The target is a nitroreductase domain-containing protein from Actinomycetota: MDRMLRPDVSSLTAMRAHRWFTGEPVAEEQLHHVLEAGRWTGSARNRQPWRFVVVRSRAVRRQLAGLGAYAAHLATAPVVIALGVDEETGGEDAQFDAGRAAQNMMLAAHLQGLASCPASFFPAANVDRAGRLCGLAGPWRVRTAISLGHPAAAPAGKSAIPTGRLPLAELVTEITDSPD

The starting design is a 74-residue minibinder: GLEEIIEKLKKAFKEFEKERKENKGMSSSELIFKLLYKIGKILNEADDEIQEKVEDVVDELEKEAFRLLAKAND

The two are predicted to dock like this:
């Protein structure tokens, strides 16, 4: 067995959301790999409670950018992947499962040298509008989308982006047996 | 109407220019994203016909905003 086949977790800890893009189109093969990563994500009872809507329309991307206070980067990407989630059939696990799919897609983008960033839509009226803009009806709720493209430098100097993480000891609690 | 949407778009851009000049501690990314968010909200108020008619105005405002934030303004 080749020892070099072990995954390098540094890629997982190095990935950052990045929300400035060159405007250069994403190659169809690259997009395919991103969507495949989403498709192969595990879900509760294999319900696959998601639909992926590839939004290339500039007009639609601009409108989506107005549907959440932090969604503006959707207007700057050449591609947006909106996540339709079936919260009825998927139950309480549906949004968690969709988050797993979103993260897989972002990791697949990162491994190909692409940038991506998630966005949330709110309040409920904006979620409803996002669904209509994405052509989804019925049970599919569009609460989240991902911007995707080739990375570019931030405009006129780099903005202050919150960085860092809480210490691991603050995030982790262990439950063990009592010594008695 | 169309004139109202164009006026709102231009007002949003004037606010962007003012905030950029005043240097209120907002980063370049915060400034551009605030503008793009406002544009998106305005476009969601417009019907499809108006959105088509203002595409060139929106293109121009976005292009100018990025130009003003580029290193040529340092």
């Amino acid at each position: 067995m080749d020892r070099m086949l072990r995954p390098d977790v540094s890629s997982l800890t190095a990935m950052r959301a990045h929300r400035w893009f060159t405007g250069e189109p994403v190659a169809e093969e690259q997009l395919h790999h991103v969507l495949e990563a989403g498709r192969w994500t595990g879900s509760a009872r294999n319900r696959q409670p998601w639909r992926f809507v590839v939004v290339r329309s500039r007009a639609v991307r601009r409108q989506l950018a107005g549907l959440g206070a932090y969604a503006a980067h959707l207007a700057t990407a050449p591609v947006v992947i909106a996540l339709g989630v079936d919260e009825e059939t998927g139950g309480e696990d549906a949004q968690f499962d969709a988050g797993r799919a979103a993260q897989n897609m972002m990791l697949a983008a990162h491994l190909q040298g692409l940038a991506s960033c998630p966005a949330s839509f709110f309040p409920a009226a904006n979620v409803d509008r996002a669904g209509r803009l994405c052509g989804l009806a019925g049970p599919w709720r569009v609460r989240t989308a991902i911007s995707l493209g080739h990375p570019a430098a931030a405009p006129a100097g780099k903005s202050a982006i919150p960085t860092g993480r809480l210490p691991l000891a603050e995030l982790v609690t262990e439950i063990t047996d009592s010594p008695d | 109407g169309l004139e109202e949407i164009i006026e709102k778009l231009k007002k949003a851009f004037k606010e962007f220019e003012k905030e950029r000049k005043e240097n209120k501690g907002m980063s370049s990314s915060e400034l551009i994203f605030k503008l793009l968010y406002k544009i998106g909200k305005i476009l969601n108020e417009a019907d499809d016909e108006i959105q088509e008619k203002v595409e060139d105005v929106v293109d121009e405002l976005e292009k100018e905003a990025f130009r003003l934030l580029a290193k040529a303004n340092d």

The site runs from the target's loop residues R19 and W20, across a small-residue stretch including G66, G68, A69 and A72, to its helical R58, R62, Q63 and R129. The binder's second helix lies along this surface, and its third brings acidic side chains to R58 and R62. Nothing here has been assayed: structures and effects on binding are all model predictions. Each round mutates the best design so far, called the template, and is compared with it.

Round 1: with G40S, E62L and L69M, predicted affinity falls sharply. No reliable pose remains. The binder's G40 sits close to the target's R62, Q63 and G66, where even serine may be crowded, and leucine cannot keep E62's salt bridge to target R62. Binder L69 has no steady contact to lose.

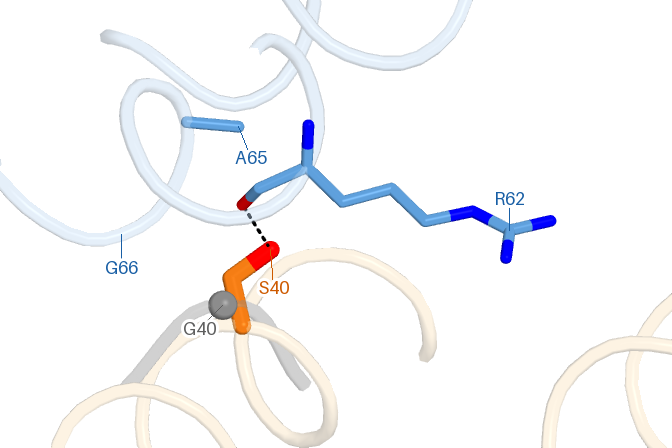
G40S beside target R62, A65 and G66, with the old side chain gray, the new one orange and target residues blue. Here and below, any dashes link polar atoms that lie close in one sampled model; the text goes by what most predictions agree on, which may be fewer bonds.

Round 2: swap in N44K and F66I, and the design is predicted to bind much more weakly. The model cannot place it confidently. Binder N44 hydrogen-bonds to the backbone of target Q63 and rests against R129, which might repel a lysine. Binder F66 only grazes target T76.

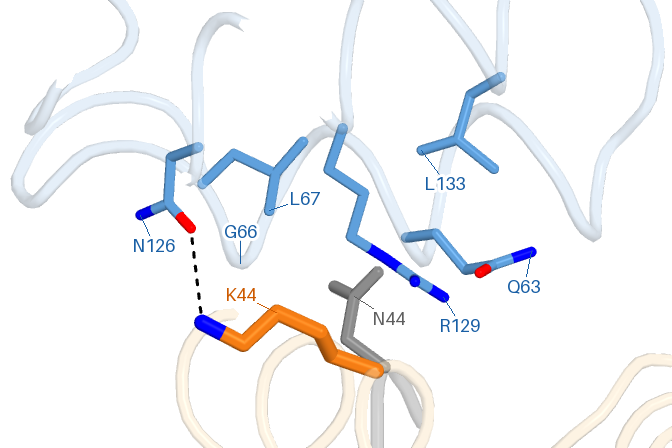
N44K near target Q63 and R129.

Round 3: with F33Q and G40E, modelled association seems to deteriorate badly. The pose becomes uncertain. Binder F33 nestles among the target's R19, W20, A72 and H73, a largely nonpolar contact that glutamine probably fills poorly, while glutamate adds bulk at the close approach of position 40.

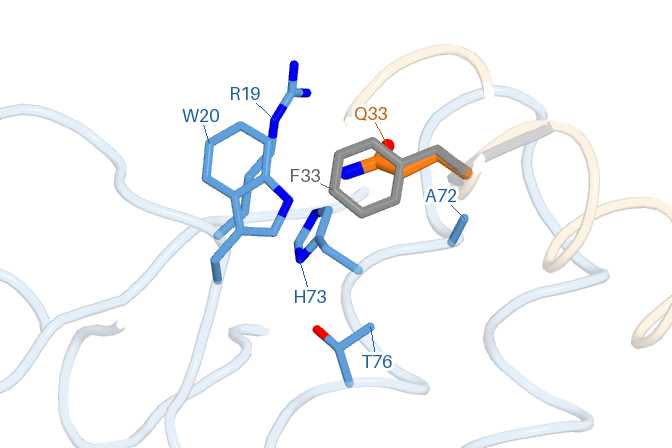
F33Q, overlaid on the earlier pose, among target R19, W20, A72 and H73.

Round 4: with L36Q, N44Q and Q51T, computed affinity drops steeply. No dependable pose emerges. Position 36 turns polar beside the target's A65, A72 and T76. The binder's hydrogen bonds to target Q63 are also at risk, since the amide at 44 lengthens and the side chain at 51 shortens.

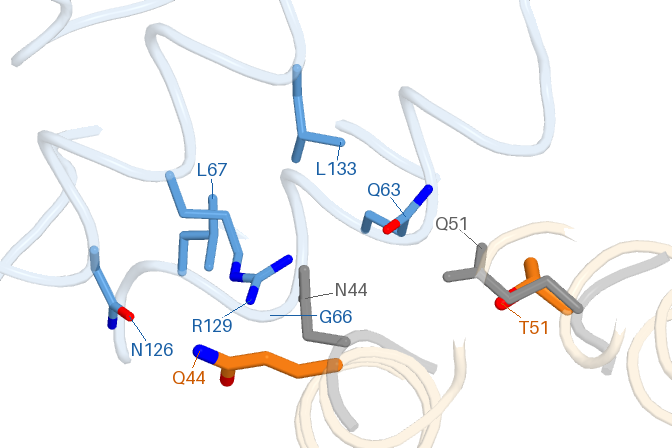
N44Q and Q51T, overlaid on the earlier pose, around target Q63 and R129.

Round 5: swap in L36I, L43I and D59M, and the result is a weaker predicted binder. I36 gains packing against target A72, but I43 only brushes target R62, on which leucine rested. M59 gives up the salt bridges to target R58 and R62, although binder E55 now pairs with R62. Looser packing may contribute, as binder Q51 also slips off target Q63.

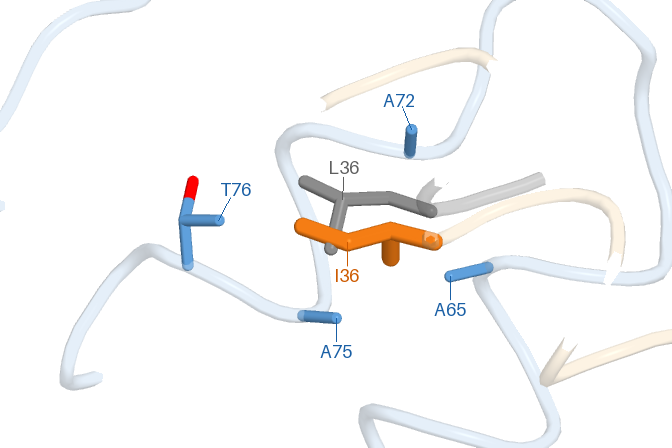
L36I facing target A65, A72, A75 and T76.

Round 6: with S29Q, K41Q and D59N, predicted association seems to improve. Q29 keeps serine's contact with target W20 and reaches another target loop, packing against P155 and hydrogen-bonding to the P155 and G157 backbone. Binder S27 and N73 bond to that loop's backbone too. Q41 still lies on target G66, and N59 trades salt bridges for a hydrogen bond to target R62. The loop contacts plausibly drive the gain, and all three mutations enter the template.

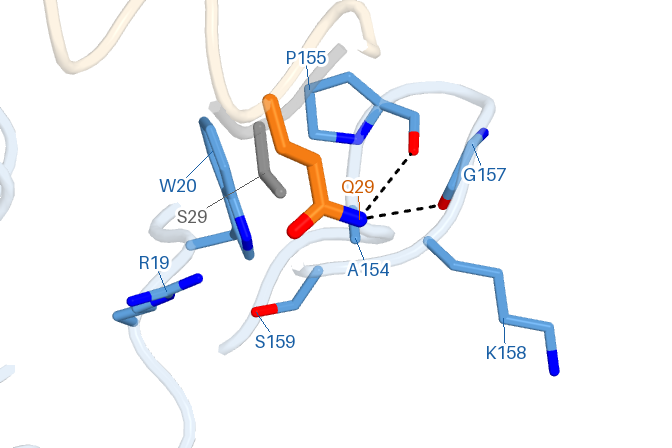
S29Q near target W20, P155 and G157.

Round 7: with Y37H, N44D and N59E, expected affinity plunges. The binder has no well-defined placement. Its Y37 covers the target's G66, G68 and A69, a flat patch that the smaller histidine may cover less well. Aspartate at 44 could attract target R129 but cannot donate a hydrogen bond to the Q63 backbone. Restoring an acid at 59 does not rescue the set.

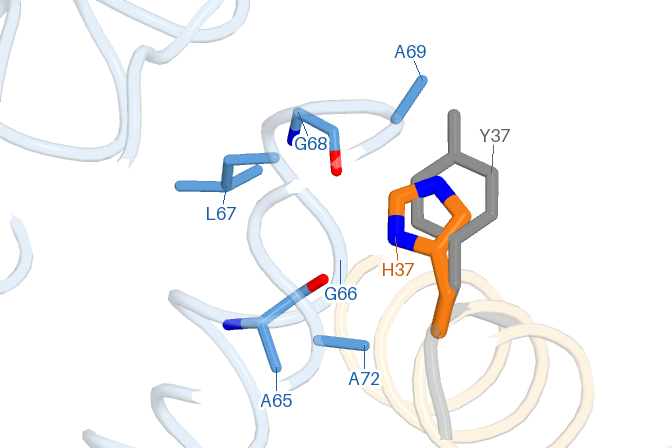
Y37H, overlaid on the earlier pose, above target G66, G68 and A69.

Round 8: swap in Q29A, E30F and L43T, and the modelled binder ends up far weaker. A29 still touches target W20 but loses P155 and the backbone hydrogen bonds, while F30 finds no steady partner. T43 scarcely reaches target R62, and binder Q51 lets go of Q63. Both ends of the interface appear to loosen.

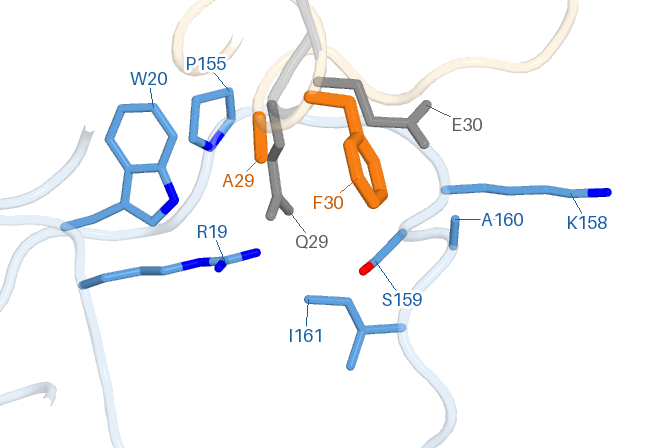
Q29A and E30F near target W20, P155 and A160.

Round 9: with Q29F, F33M and A46G, computed association seems to improve. F29 exchanges glutamine's hydrogen bonds and W20 contact for packing against the target's R19, A154 and P155. M33 retains target W20, A72 and H73, though not R19, suggesting that an aromatic ring is optional there. Binder S28 settles onto target P155, N44 gains a bond to Q63 as Q51 loses one, and G46 lies in a loop without steady target contact. All three mutations carry forward.

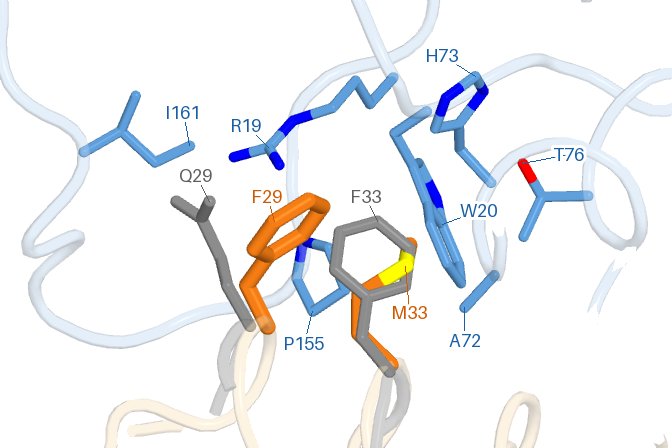
Q29F and F33M around target R19, W20, H73 and P155.

Round 10: with F29D and I32M, predicted affinity rises. D29 leaves target A154 and P155 to form a salt bridge with R19 and to hydrogen-bond and pack with W20. M32 lies against W20 as isoleucine did, and binder M33 now reaches R19. A short acid that suits both the arginine and the indole is a likely explanation, though M32 may share the credit. Both join the template.

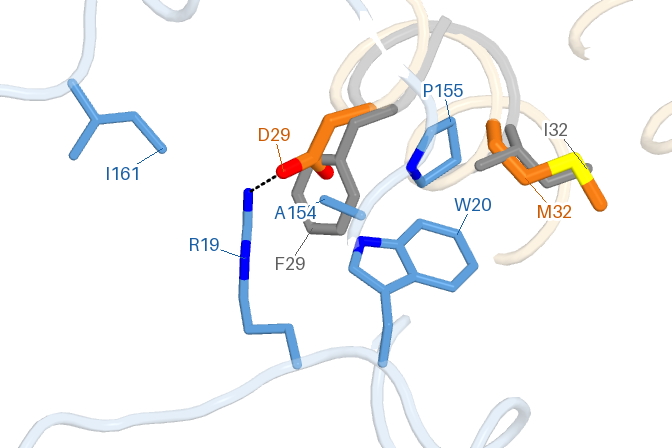
F29D and I32M beside target R19 and W20.

Round 11: swap in L36A, V58K and E62Q, and the design is expected to bind far more weakly. No convincing pose survives. Alanine removes the leucine that now contacts target W20. Lysine replaces a valine lying against target R62, while Q62 cannot form the salt bridge to that arginine, so electrostatics probably suffer along with packing.

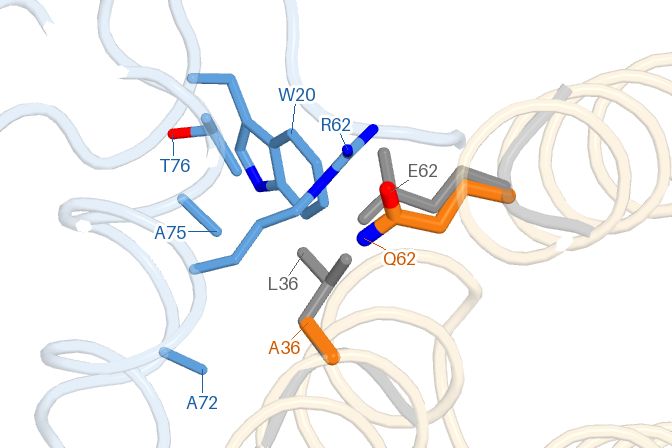
L36A and E62Q, overlaid on the earlier pose, with target W20 and R62.

Round 12: with M32W, M33H and V58Q, predicted association seems to deteriorate sharply. W32 loses target W20 and merely skims T76. H33 keeps target R19 and A72 but loses W20 and H73, whereas Q58 preserves valine's contact with R62. The rigid rings seem to fit around W20 less well than the methionines.

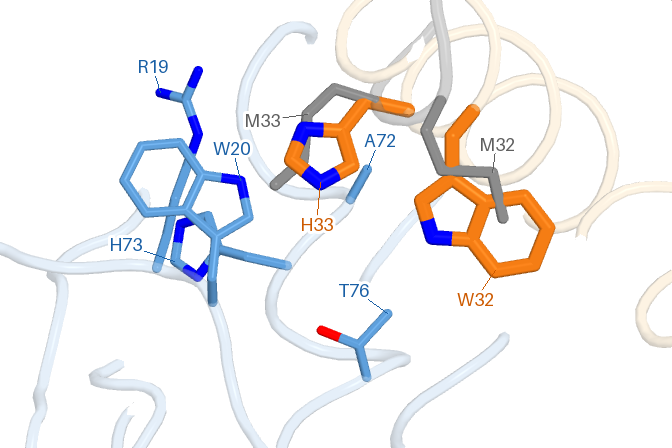
M32W and M33H near target W20, A72 and H73.

Round 13: with D29E and L43V, modelled affinity falls a long way. E29 keeps the salt bridge to target R19 and adds P155 packing, but loses the hydrogen bond to W20. V43 still rests on target R62, while binder N44 loses a bond to Q63 and Q51 gains one. These modest shifts do not fully explain so large a drop.

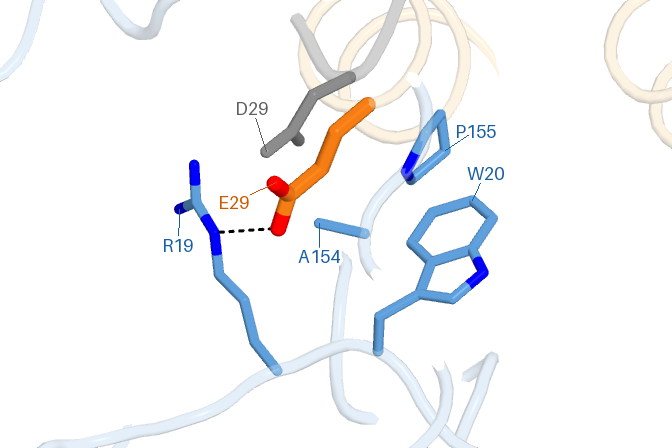
D29E beside target R19, W20 and P155.

Round 14: swap in S28P and N59M, and the design is predicted to bind about like the template. P28 packs against target P155 and A156 in place of serine's hydrogen bond to the A156 backbone. M59 loses its bond to target R62, but binder E55 pairs with R58 and R62, perhaps compensating. Neither mutation is kept.

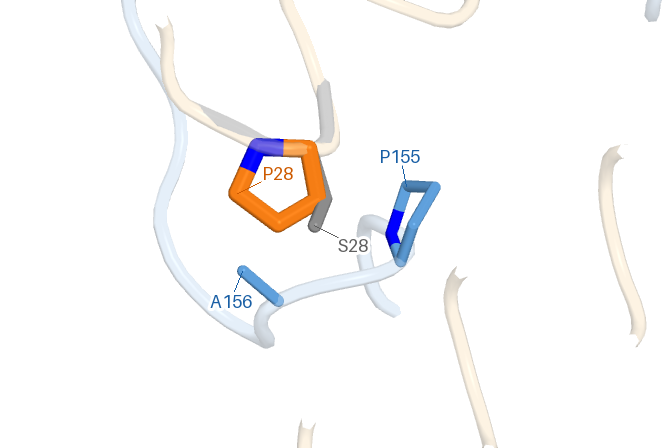
S28P against target P155 and A156.

Round 15: with S27T, M33I and Y37S, computed association seems to deteriorate. T27 contacts target K158 just as serine does. I33 holds target W20 and A72 but loses R19 and H73, and S37 hardly reaches the glycine-rich patch that tyrosine covers. Reduced surface coverage is the probable cost.

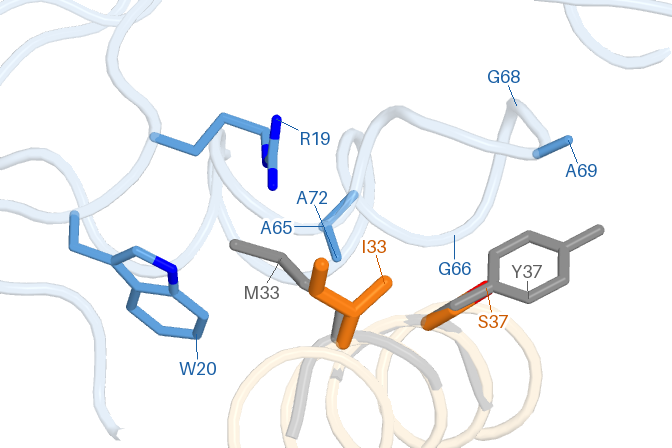
M33I and Y37S along target W20, G66, G68 and A72.

Round 16: with L36W, E62R and F66L, predicted affinity collapses. The pose is again unreliable. Binder L36 and F66 both contact target W20, so enlarging one and shrinking the other may spoil that fit. The new arginine also puts a like charge opposite the target's R62.

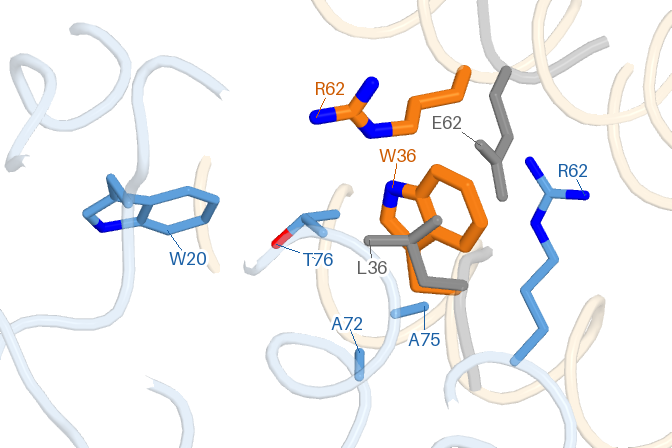
L36W and E62R with target W20, R62 and A72.

Round 17: swap in S28N, D29S and M32A, and a weaker binder is predicted. N28 loses target P155 and A156. S29 touches target W20 and P155 but lacks aspartate's salt bridge and hydrogen bond, and both A32 and binder F66 lose W20. Extra contacts from binder E62 to target R58 and R62 apparently cannot make up for this.

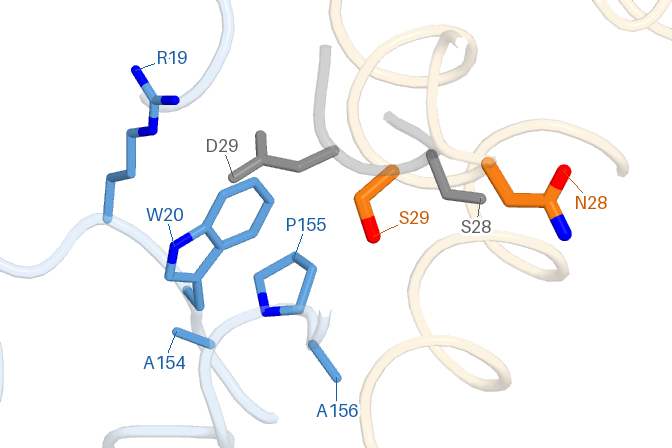
S28N and D29S near target R19, W20, P155 and A156.

The best design comes from round 10. It carries S29D, I32M, F33M, K41Q, A46G and D59N, has a confidently modelled interface, and is predicted to bind far better than the start: GLEEIIEKLKKAFKEFEKERKENKGMSSDELMMKLLYKIGQILNEGDDEIQEKVEDVVNELEKEAFRLLAKAND

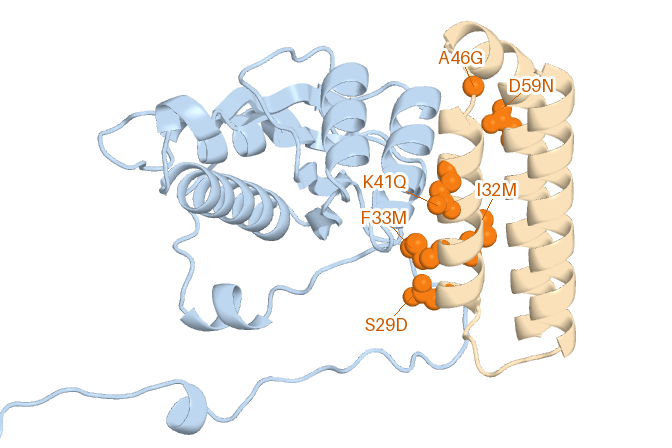
The final complex, with the target pale blue, the binder pale orange and side chains that differ from the start as orange spheres.

Since mutations always come in groups, the preferences at single positions are inferences. The predictions favor surrounding the target's W20 with nonpolar binder side chains: M32, M33, L36 and F66. Binder position 29 does best as an aspartate engaging target R19 and W20, though glutamine and phenylalanine also appear in improved designs. Serine or proline at 28 suits the target's P155 and A156.

Further along, the predictions favor the broad ring of binder Y37 over the target's glycines, glycine at 40, and the short amide of N44 at target Q63. The target's R62 is best served by packing from binder L43 and V58 and a salt bridge from E62, while position 59 need not be acidic. The changes to avoid are those seen only in designs predicted to be weaker: added bulk at 40, beta-branched residues at 43, tryptophan at 32 or 36, polar residues at 33, smaller side chains at 37, and positive charges facing the target's arginines.